User: Which surface of non-histone chromosomal protein 6, from leotiomyceta, does this antibody Fv cover?
Target, possibly one domain of the protein: MPKEAKAKKAPKGRTEKKKKDPNAPKRGLSAYMFFANEQRENVREENPGITFGQVGKVLGERWKALNDKQRTPYEAKAAQDKKRYEDEKASYNADAEEEESS
Starting Fv: VH: EVQLVQSGAEVKKPGESLKISCKGSGYSSTGGKTGWVRQMPGKGLEWMGFIYLDYSVTNYAPSFQGQVTISADKSISTAYLQWSSLKASDTAMYYCARKGRPGSRLAYGSWGQGTLVTVSS VL: DIQMTQSPSSLSASVGDRVTITCRASQSIFYSLAWYQQKPGKAPKLLIYAASRLQSGVPSRFSGSGSGTDFTLTISSLQPEDFATYYCQQSFLSPWTFGQGTKVEIK

A model of the two together, with the target as the first chain:
Amino acid sequence: MPKEAKAKKAPKGRTEKKKKDPNAPKRGLSAYMFFANEQRENVREENPGITFGQVGKVLGERWKALNDKQRTPYEAKAAQDKKRYEDEKASYNADAEEEESS
Amino acid sequence: EVQLVQSGAEVKKPGESLKISCKGSGYSSTGGKTGWVRQMPGKGLEWMGFIYLDYSVTNYAPSFQGQVTISADKSISTAYLQWSSLKASDTAMYYCARKGRPGSRLAYGSWGQGTLVTVSS
Amino acid sequence: DIQMTQSPSSLSASVGDRVTITCRASQSIFYSLAWYQQKPGKAPKLLIYAASRLQSGVPSRFSGSGSGTDFTLTISSLQPEDFATYYCQQSFLSPWTFGQGTKVEIK
């Protein structure tokens, strides 16, 4: 129905369709997630037989042990990924608007 | 078996450019990092940086940031180390080395044979 | 950067000796430490990863121990082929720094 505003946009913003679209941009990773992805194999190699849940616990402990200087590179990666997400989201929305008007 | 084969020794003058290569074979896993390590004559090992061959993301040690360029050509499994203007202090042995993804080692388990770069007047 | 300091810088030893080399990190690197052996004119060779894991094909006389900031490489009975320079390297945080090296020489 979404013809209000009468920009006949593809359903976006508040629709469940965005939640299920496999082509929608993925939200940016947090600084912790960049760290955890980088460290996960270290933790597994250092602890043979470690369980999935224990890996997460160790990664969290290592993250908390970092000082501000050590976290900065991961914060920079997270900021860059947030910009990637915002740029992709803008392009995704613009493509949907372009299809609607053609 | 992972093998890394580096380009041959170089004798250059200060101010010249240079690009040396590290060609890999024997691995099919995506991911992994190819790093460059400098060893000046009679000195220890210095980590310079790495590149992910699959998507050309680089990470440099601070002392080498802006001093060299690390690049790759994924289609031929080759990493490169490049100088735009060599200095005599760049005289060293340069190694490439590879870190793998899960099921491989986080340490540098595979090393190239080294490329000797001599920069003199 | 995480600084890695090896001790000693060099040592002289005889075949059959027990040799111990230490590596100290400027901050905790947990277990993210590797040991390499390098002979003159050759590329480094990985011996130990994850502080204590023996790389495939490396003789069992080599062992690694430690965690946090203090690490040790031990050669239980030195052999003629073990005269080389040994390096530690941390792989916890980039840049992945090396220690300055320990040269093991024939006495």
């Amino acid at each position: 129905m979404p013809k209000e505003a009468k920009a006949k946009k593809a359903p976006k913003g508040r629709t469940e369709k965005k939640k299920k679209d496999p082509n929608a941009p993925k939200r940016g990773l947090s600084a912790y997630m960049f760290f955890a992805n980088e460290q996960r194999e270290n933790v597994r190699e250092e602890n043979p037989g470690i369980t999935f849940g224990q890996v997460g616990k160790v990664l969290g402990e290592r993250w908390k042990a970092l000082n501000d200087k050590q976290r900065t590179p991961y914060e920079a990666k997270a900021a860059q990924d947030k910009k990637r997400y915002e740029d992709e989201k803008a392009s995704y929305n613009a493509d949907a608007e372009e299809e609607e008007s053609s | 078996e992972v093998q890394l084969v580096q380009s041959g020794a170089e004798v250059k003058k200060p101010g010249e450019s240079l690009k040396i290569s590290c060609k890999g074979s024997g691995y099919s896993s995506t991911g992994g990092k190819t790093g460059w390590v400098r060893q000046m004559p009679g000195k220890g090992l210095e980590w310079m940086g790495f590149i992910y061959l699959d998507y050309s993301v680089t990470n440099y040690a601070p002392s080498f940031q802006g001093q060299v360029t690390i690049s790759a050509d994924k289609s031929i499994s080759t990493a490169y180390l490049q100088w735009s203007s060599l200095k005599a202090s760049d005289t060293a042995m340069y190694y490439c080395a590879r870190k793998g993804r899960p099921g491989s080692r986080l340490a540098y388990g595979s090393w190239g044979q080294g490329t000797l770069v001599t920069v003199s007047s | 950067d995480i600084q890695m300091t090896q001790s000693p810088s060099s040592l002289s030893a005889s075949v059959g000796d027990r040799v111990t080399i230490t590596c100290r990190a400027s901050q905790s690197i947990f277990y993210s430490l590797a040991w390499y052996q390098q002979k003159p004119g050759k590329a480094p060779k990985l011996l130990i990863y994850a502080a204590s894991r023996l790389q495939s094909g490396v003789p069992s006389r080599f062992s690694g121990s430690g965690s946090g900031t203090d690490f040790t490489l031990t050669i239980s009975s030195l052999q003629p082929e073990d005269f080389a320079t040994y390096y530690c390297q941390q792989s916890f945080l980039s840049p992945w720094t090396f220690g300055q090296g320990t040269k093991v020489e024939i006495k």

Advisor: It covers a mostly helical patch, running from Phe35 to Pro48 and from Arg62 to Tyr74. Numbering is sequential along each chain, with HC marking the binder's heavy chain and LC its light chain. All structures and binding effects here come from computation, not measurement. Each candidate is compared with the parent sequence, the best design so far.

User: What does isoleucine in place of LC Ser32 do?

Advisor: Computed binding goes down. This CDR-L1 serine hydrogen-bonds to target Glu46 through both backbone and side chain. The isoleucine candidate has no reliable pose, but losing a hydroxyl beside a carboxylate is a plausible cost.

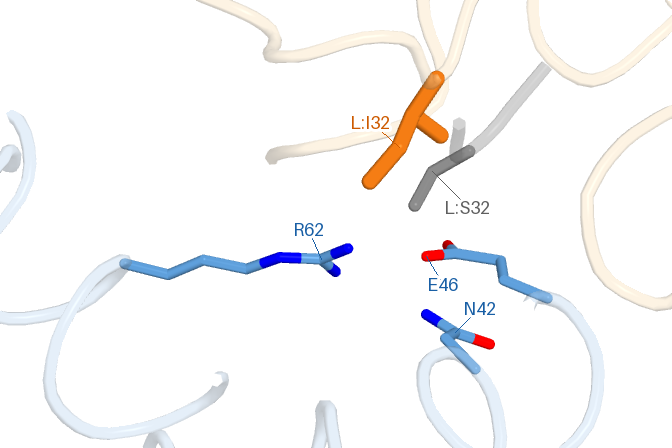
Isoleucine in place of LC Ser32 near target Asn42, Glu46 and Arg62, with the old side chain gray, the new one orange and target residues blue. The close-ups each come from a single predicted structure, whose polar contacts are dashed; some don't hold up in repeat predictions, and the text doesn't count them.

User: And tyrosine in place of HC Leu106?

Advisor: That edit is computed to be unfavorable. The leucine, in CDR-H3, rests against target Asn42 and Glu45. With tyrosine the complex cannot be placed confidently, perhaps because the ring needs too much room.

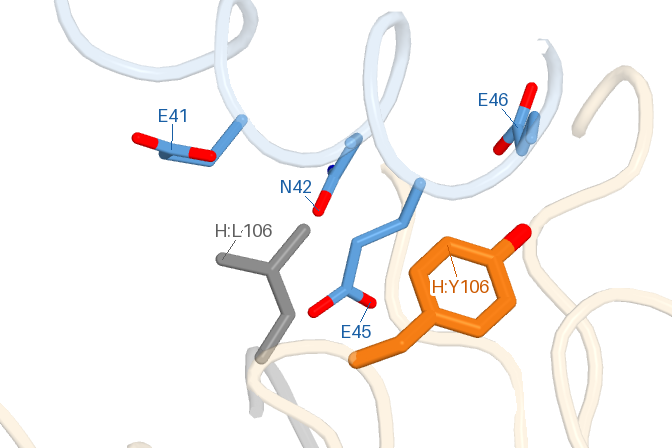
Tyrosine in place of HC Leu106, with target Glu41, Asn42, Glu45 and Glu46.

User: How about lysine in place of HC Pro102?

Advisor: Computed binding stays about level. Neither residue keeps a steady target contact from this CDR-H3 position, so the charge seems to go unused. HC Leu106 gains packing on target Glu46, but the parent sequence stands.

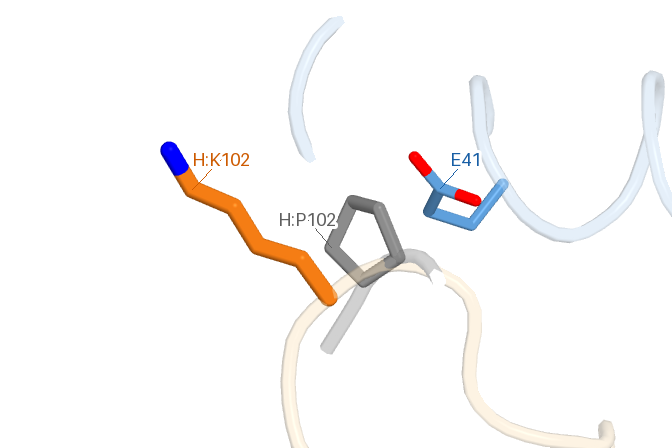
Lysine in place of HC Pro102, with target Glu41.

User: What happens with tyrosine in place of LC Phe92?

Advisor: The edit is computed to be neutral and is not kept. In CDR-L3, phenylalanine packs against target Phe35, Gln39 and Leu66, and its backbone hydrogen-bonds to Gln39. Tyrosine retains only the Gln39 contacts. The pose shifts and HC Arg105 gains a salt bridge to target Glu41, possibly offsetting the lost packing.

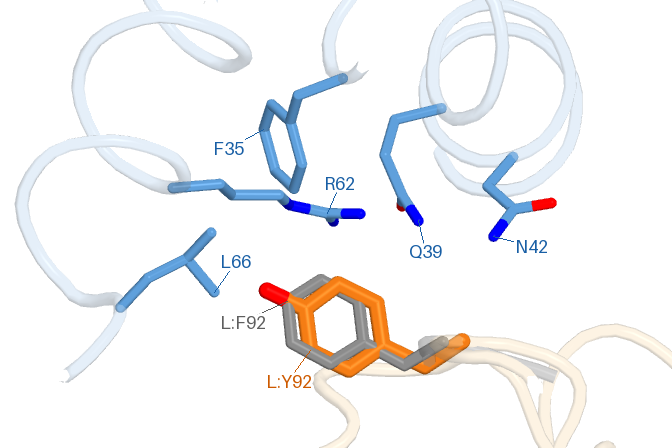
Tyrosine in place of LC Phe92, with target Phe35, Gln39, Asn42, Arg62 and Leu66.

User: And phenylalanine in place of HC Pro102?

Advisor: Computed binding hardly changes, so proline stays. Where proline has no lasting contact, the ring just grazes target Glu45. In a shifted pose, HC Arg105 pairs with target Glu41 and HC Leu106 reaches Glu46, without a net benefit.

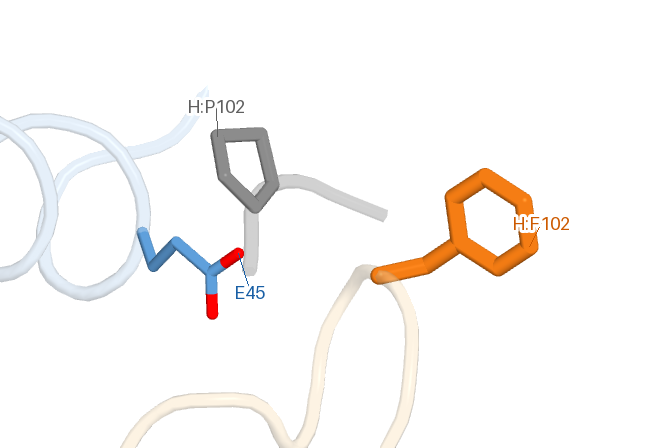
Phenylalanine in place of HC Pro102 near target Glu45, with the old binder laid onto the new pose.

User: What about tryptophan in place of LC Phe92?

Advisor: Computed binding goes down. No dependable pose emerges to compare with phenylalanine's, though the larger ring may fit poorly against target Phe35, Gln39 and Leu66.

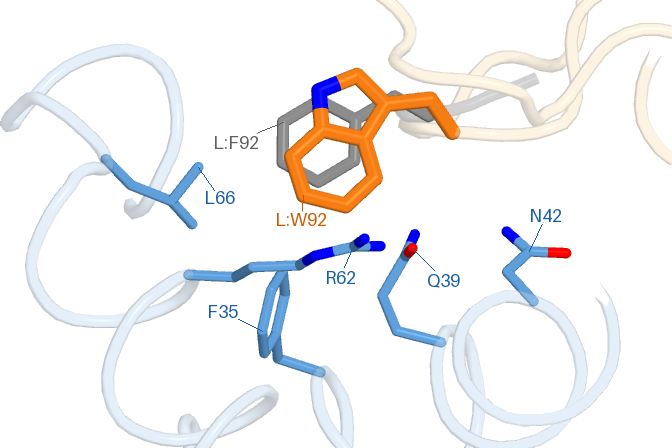
Tryptophan in place of LC Phe92, with target Phe35, Gln39, Asn42, Arg62 and Leu66.

User: How does leucine in place of HC Pro102 fare?

Advisor: It leaves computed binding about the same and is set aside. Like proline, leucine finds no steady partner, although LC Ser32 gains a hydrogen bond to target Asn42. This position appears to contribute little directly.

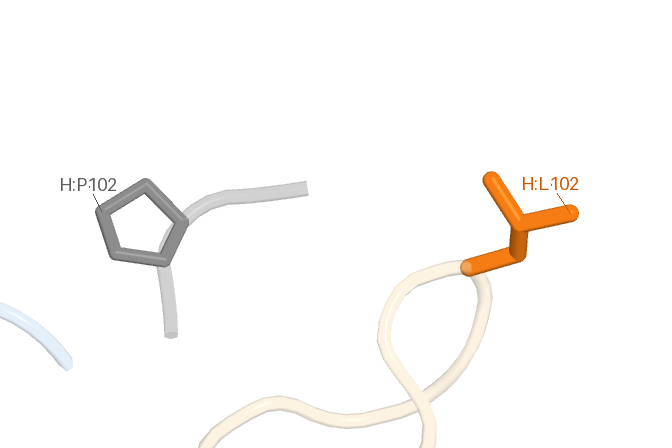
Leucine in place of HC Pro102, with the old binder laid onto the new pose and no target residue close enough to draw.

User: And glutamate in place of LC Phe92?

Advisor: This is computed to be unfavorable. The pose is uncertain, but a carboxylate would probably substitute badly for a ring lying against nonpolar target Phe35 and Leu66.

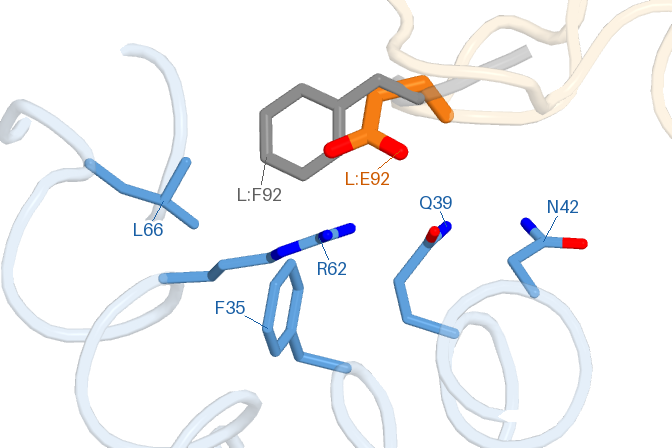
Glutamate in place of LC Phe92, with target Phe35, Gln39, Asn42, Arg62 and Leu66.

User: What does lysine in place of LC Ser94 do?

Advisor: Computed binding goes up, and this candidate becomes the parent sequence. The CDR-L3 serine has no steady contact, whereas lysine forms a salt bridge to target Glu38, apparently outweighing the like charge of nearby target Lys77. The pose shifts and HC Arg105 pairs with target Glu41, but that pairing also appears in neutral candidates, so the lysine's bridge is the likelier cause.

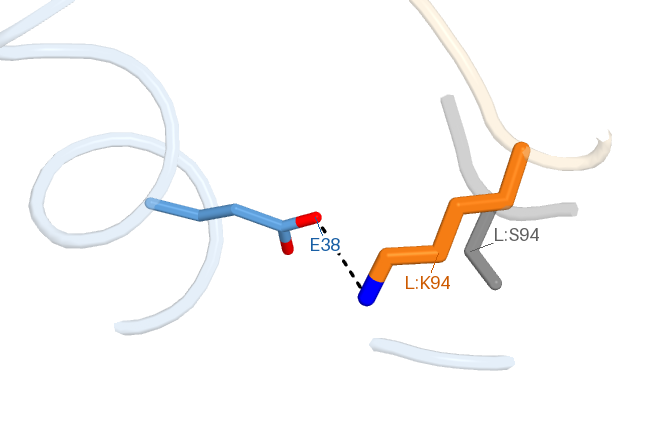
Lysine in place of LC Ser94, with target Glu38.

User: What about serine in place of LC Phe92?

Advisor: The edit is computed to be unfavorable. Phenylalanine now packs against target Gln39, Arg62 and Leu66, while serine keeps only the backbone hydrogen bond to Gln39. LC Gln27 and LC Leu93 also lose target Gln70, and HC Arg105 loses its backbone bond to target Glu45. The ring may therefore help seat the wider interface.

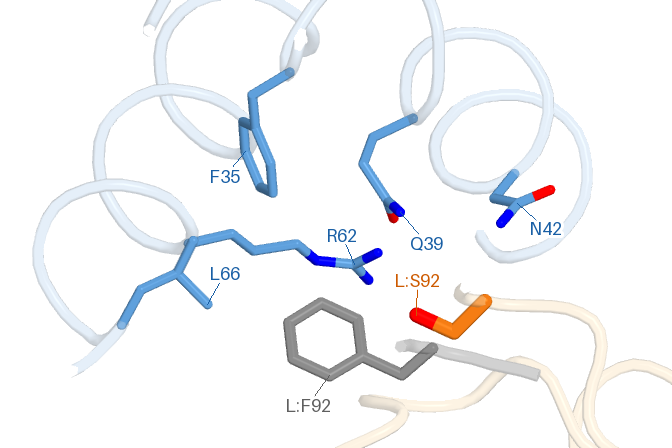
Serine in place of LC Phe92, with target Phe35, Gln39, Asn42, Arg62 and Leu66.

User: And tryptophan in place of HC Leu106?

Advisor: Computed binding goes down sharply. Leucine fits against target Asn42, Glu45 and Glu46, and tryptophan yields no trustworthy pose. Together with the tyrosine result, this suggests limited space.

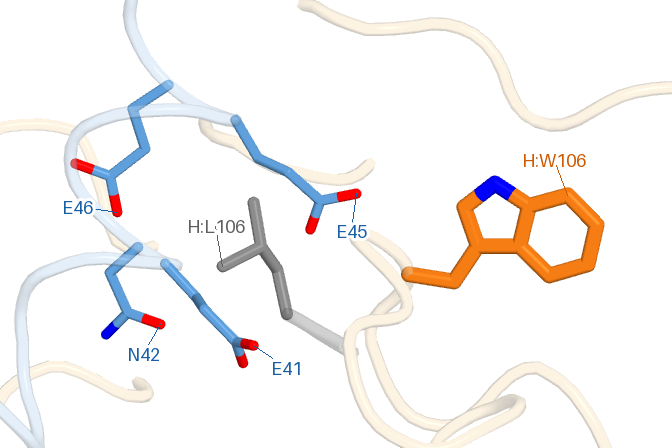
Tryptophan in place of HC Leu106 near target Glu41, Asn42, Glu45 and Glu46, with the variant laid onto the earlier design's pose.

User: How about glutamine in place of LC Phe30?

Advisor: That is computed to be strongly unfavorable. The CDR-L1 ring lies against target Arg62, and aromatic faces suit arginine's flat, charged group. Glutamine presumably cannot replace that packing, though its pose is too uncertain to tell.

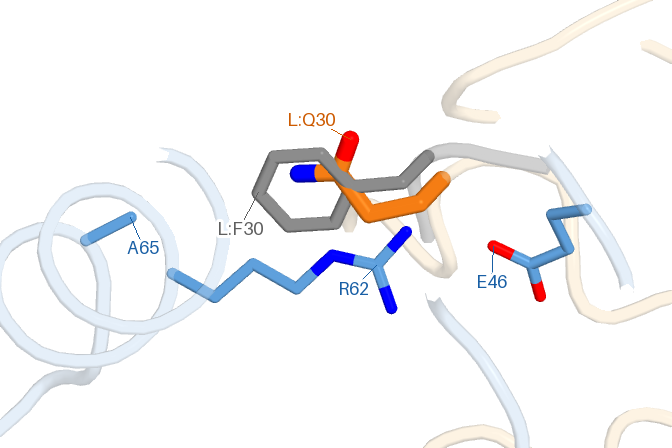
Glutamine in place of LC Phe30, with target Glu46, Arg62 and Ala65.

User: What happens with valine in place of HC Arg105?

Advisor: Computed binding goes up, and the edit joins LC Lys94 in the parent sequence. In CDR-H3, arginine packs on and forms a salt bridge with target Glu41, while its backbone hydrogen-bonds to Glu45. Valine gives up the bridge, keeps the backbone bond and packs on both glutamates. Compact packing against their carbon stems may be worth more than a flexible charge pair here.

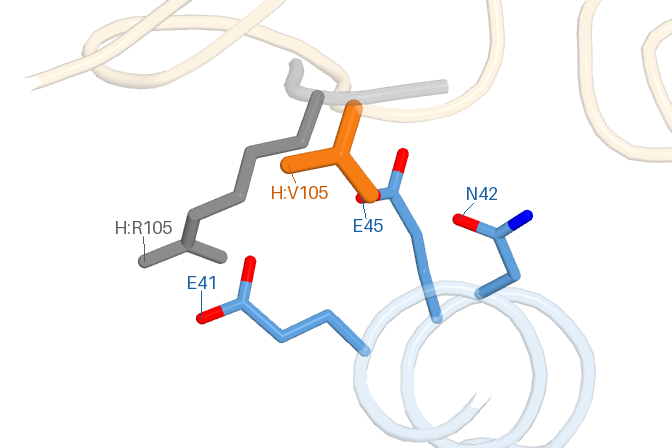
Valine in place of HC Arg105, with target Glu41, Asn42 and Glu45.

User: And lysine in place of LC Tyr31?

Advisor: The edit is computed to be favorable and enters the parent sequence. The CDR-L1 tyrosine only packs on target Glu46; lysine does so too and adds a hydrogen bond from its backbone. Positive charge may also suit this acidic stretch, although no salt bridge appears.

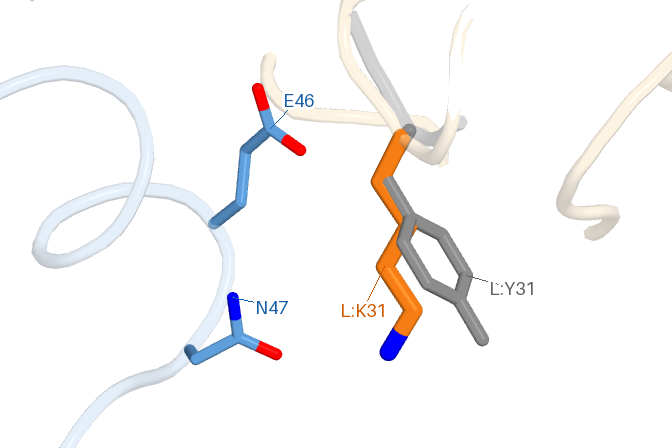
Lysine in place of LC Tyr31, with target Glu46 and Asn47.

User: What about asparagine in place of HC Leu106?

Advisor: Computed binding is essentially unchanged, so leucine remains. Asparagine still packs on target Asn42 and Glu45 and adds hydrogen bonds to both, but no longer packs on Glu46. The new bonds may only repay that loss and the cost of shedding water.

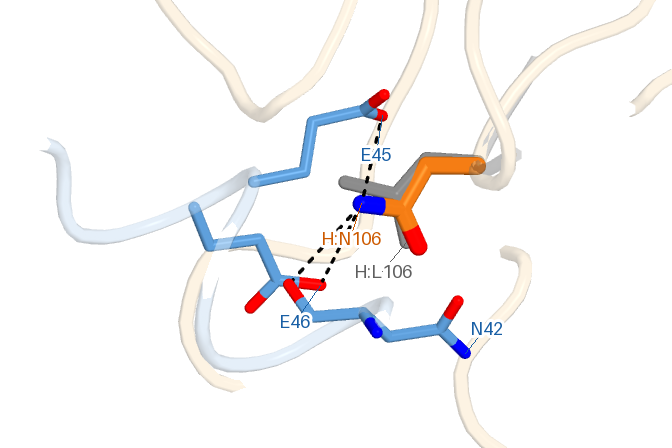
Asparagine in place of HC Leu106, with target Asn42, Glu45 and Glu46.

User: Which design is best overall?

Advisor: It is the one carrying LC Lys94, HC Val105 and LC Lys31. Its computed binding is far above the starting design's, with moderate confidence in the modelled interface.
Final Fv: VH: EVQLVQSGAEVKKPGESLKISCKGSGYSSTGGKTGWVRQMPGKGLEWMGFIYLDYSVTNYAPSFQGQVTISADKSISTAYLQWSSLKASDTAMYYCARKGRPGSVLAYGSWGQGTLVTVSS VL: DIQMTQSPSSLSASVGDRVTITCRASQSIFKSLAWYQQKPGKAPKLLIYAASRLQSGVPSRFSGSGSGTDFTLTISSLQPEDFATYYCQQSFLKPWTFGQGTKVEIK

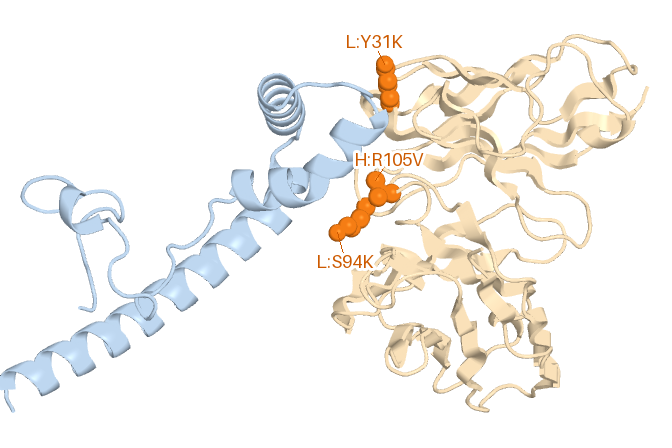
The whole final complex, with the target pale blue, the binder pale orange and side chains that differ from the start as orange spheres.

User: So what does this target want from a binder?

Advisor: Along the target's acidic stretch, the predictions favor lysine at LC 94 for Glu38, compact valine at HC 105 against Glu41 and Glu45, and lysine at LC 31 and serine at LC 32 beside Glu46. HC Arg101 also forms salt bridges to target Glu41 and Glu45 in the final model, though no edit tests it. HC 106 suits a medium-sized side chain, either leucine or asparagine, while HC 102 seems indifferent.

Around target Gln39, Arg62 and Leu66, the predictions favor aromatic rings: phenylalanine at LC 30, and phenylalanine or tyrosine at LC 92. They argue against large rings at HC 106, isoleucine at LC 32, glutamine at LC 30, and tryptophan, glutamate or serine at LC 92.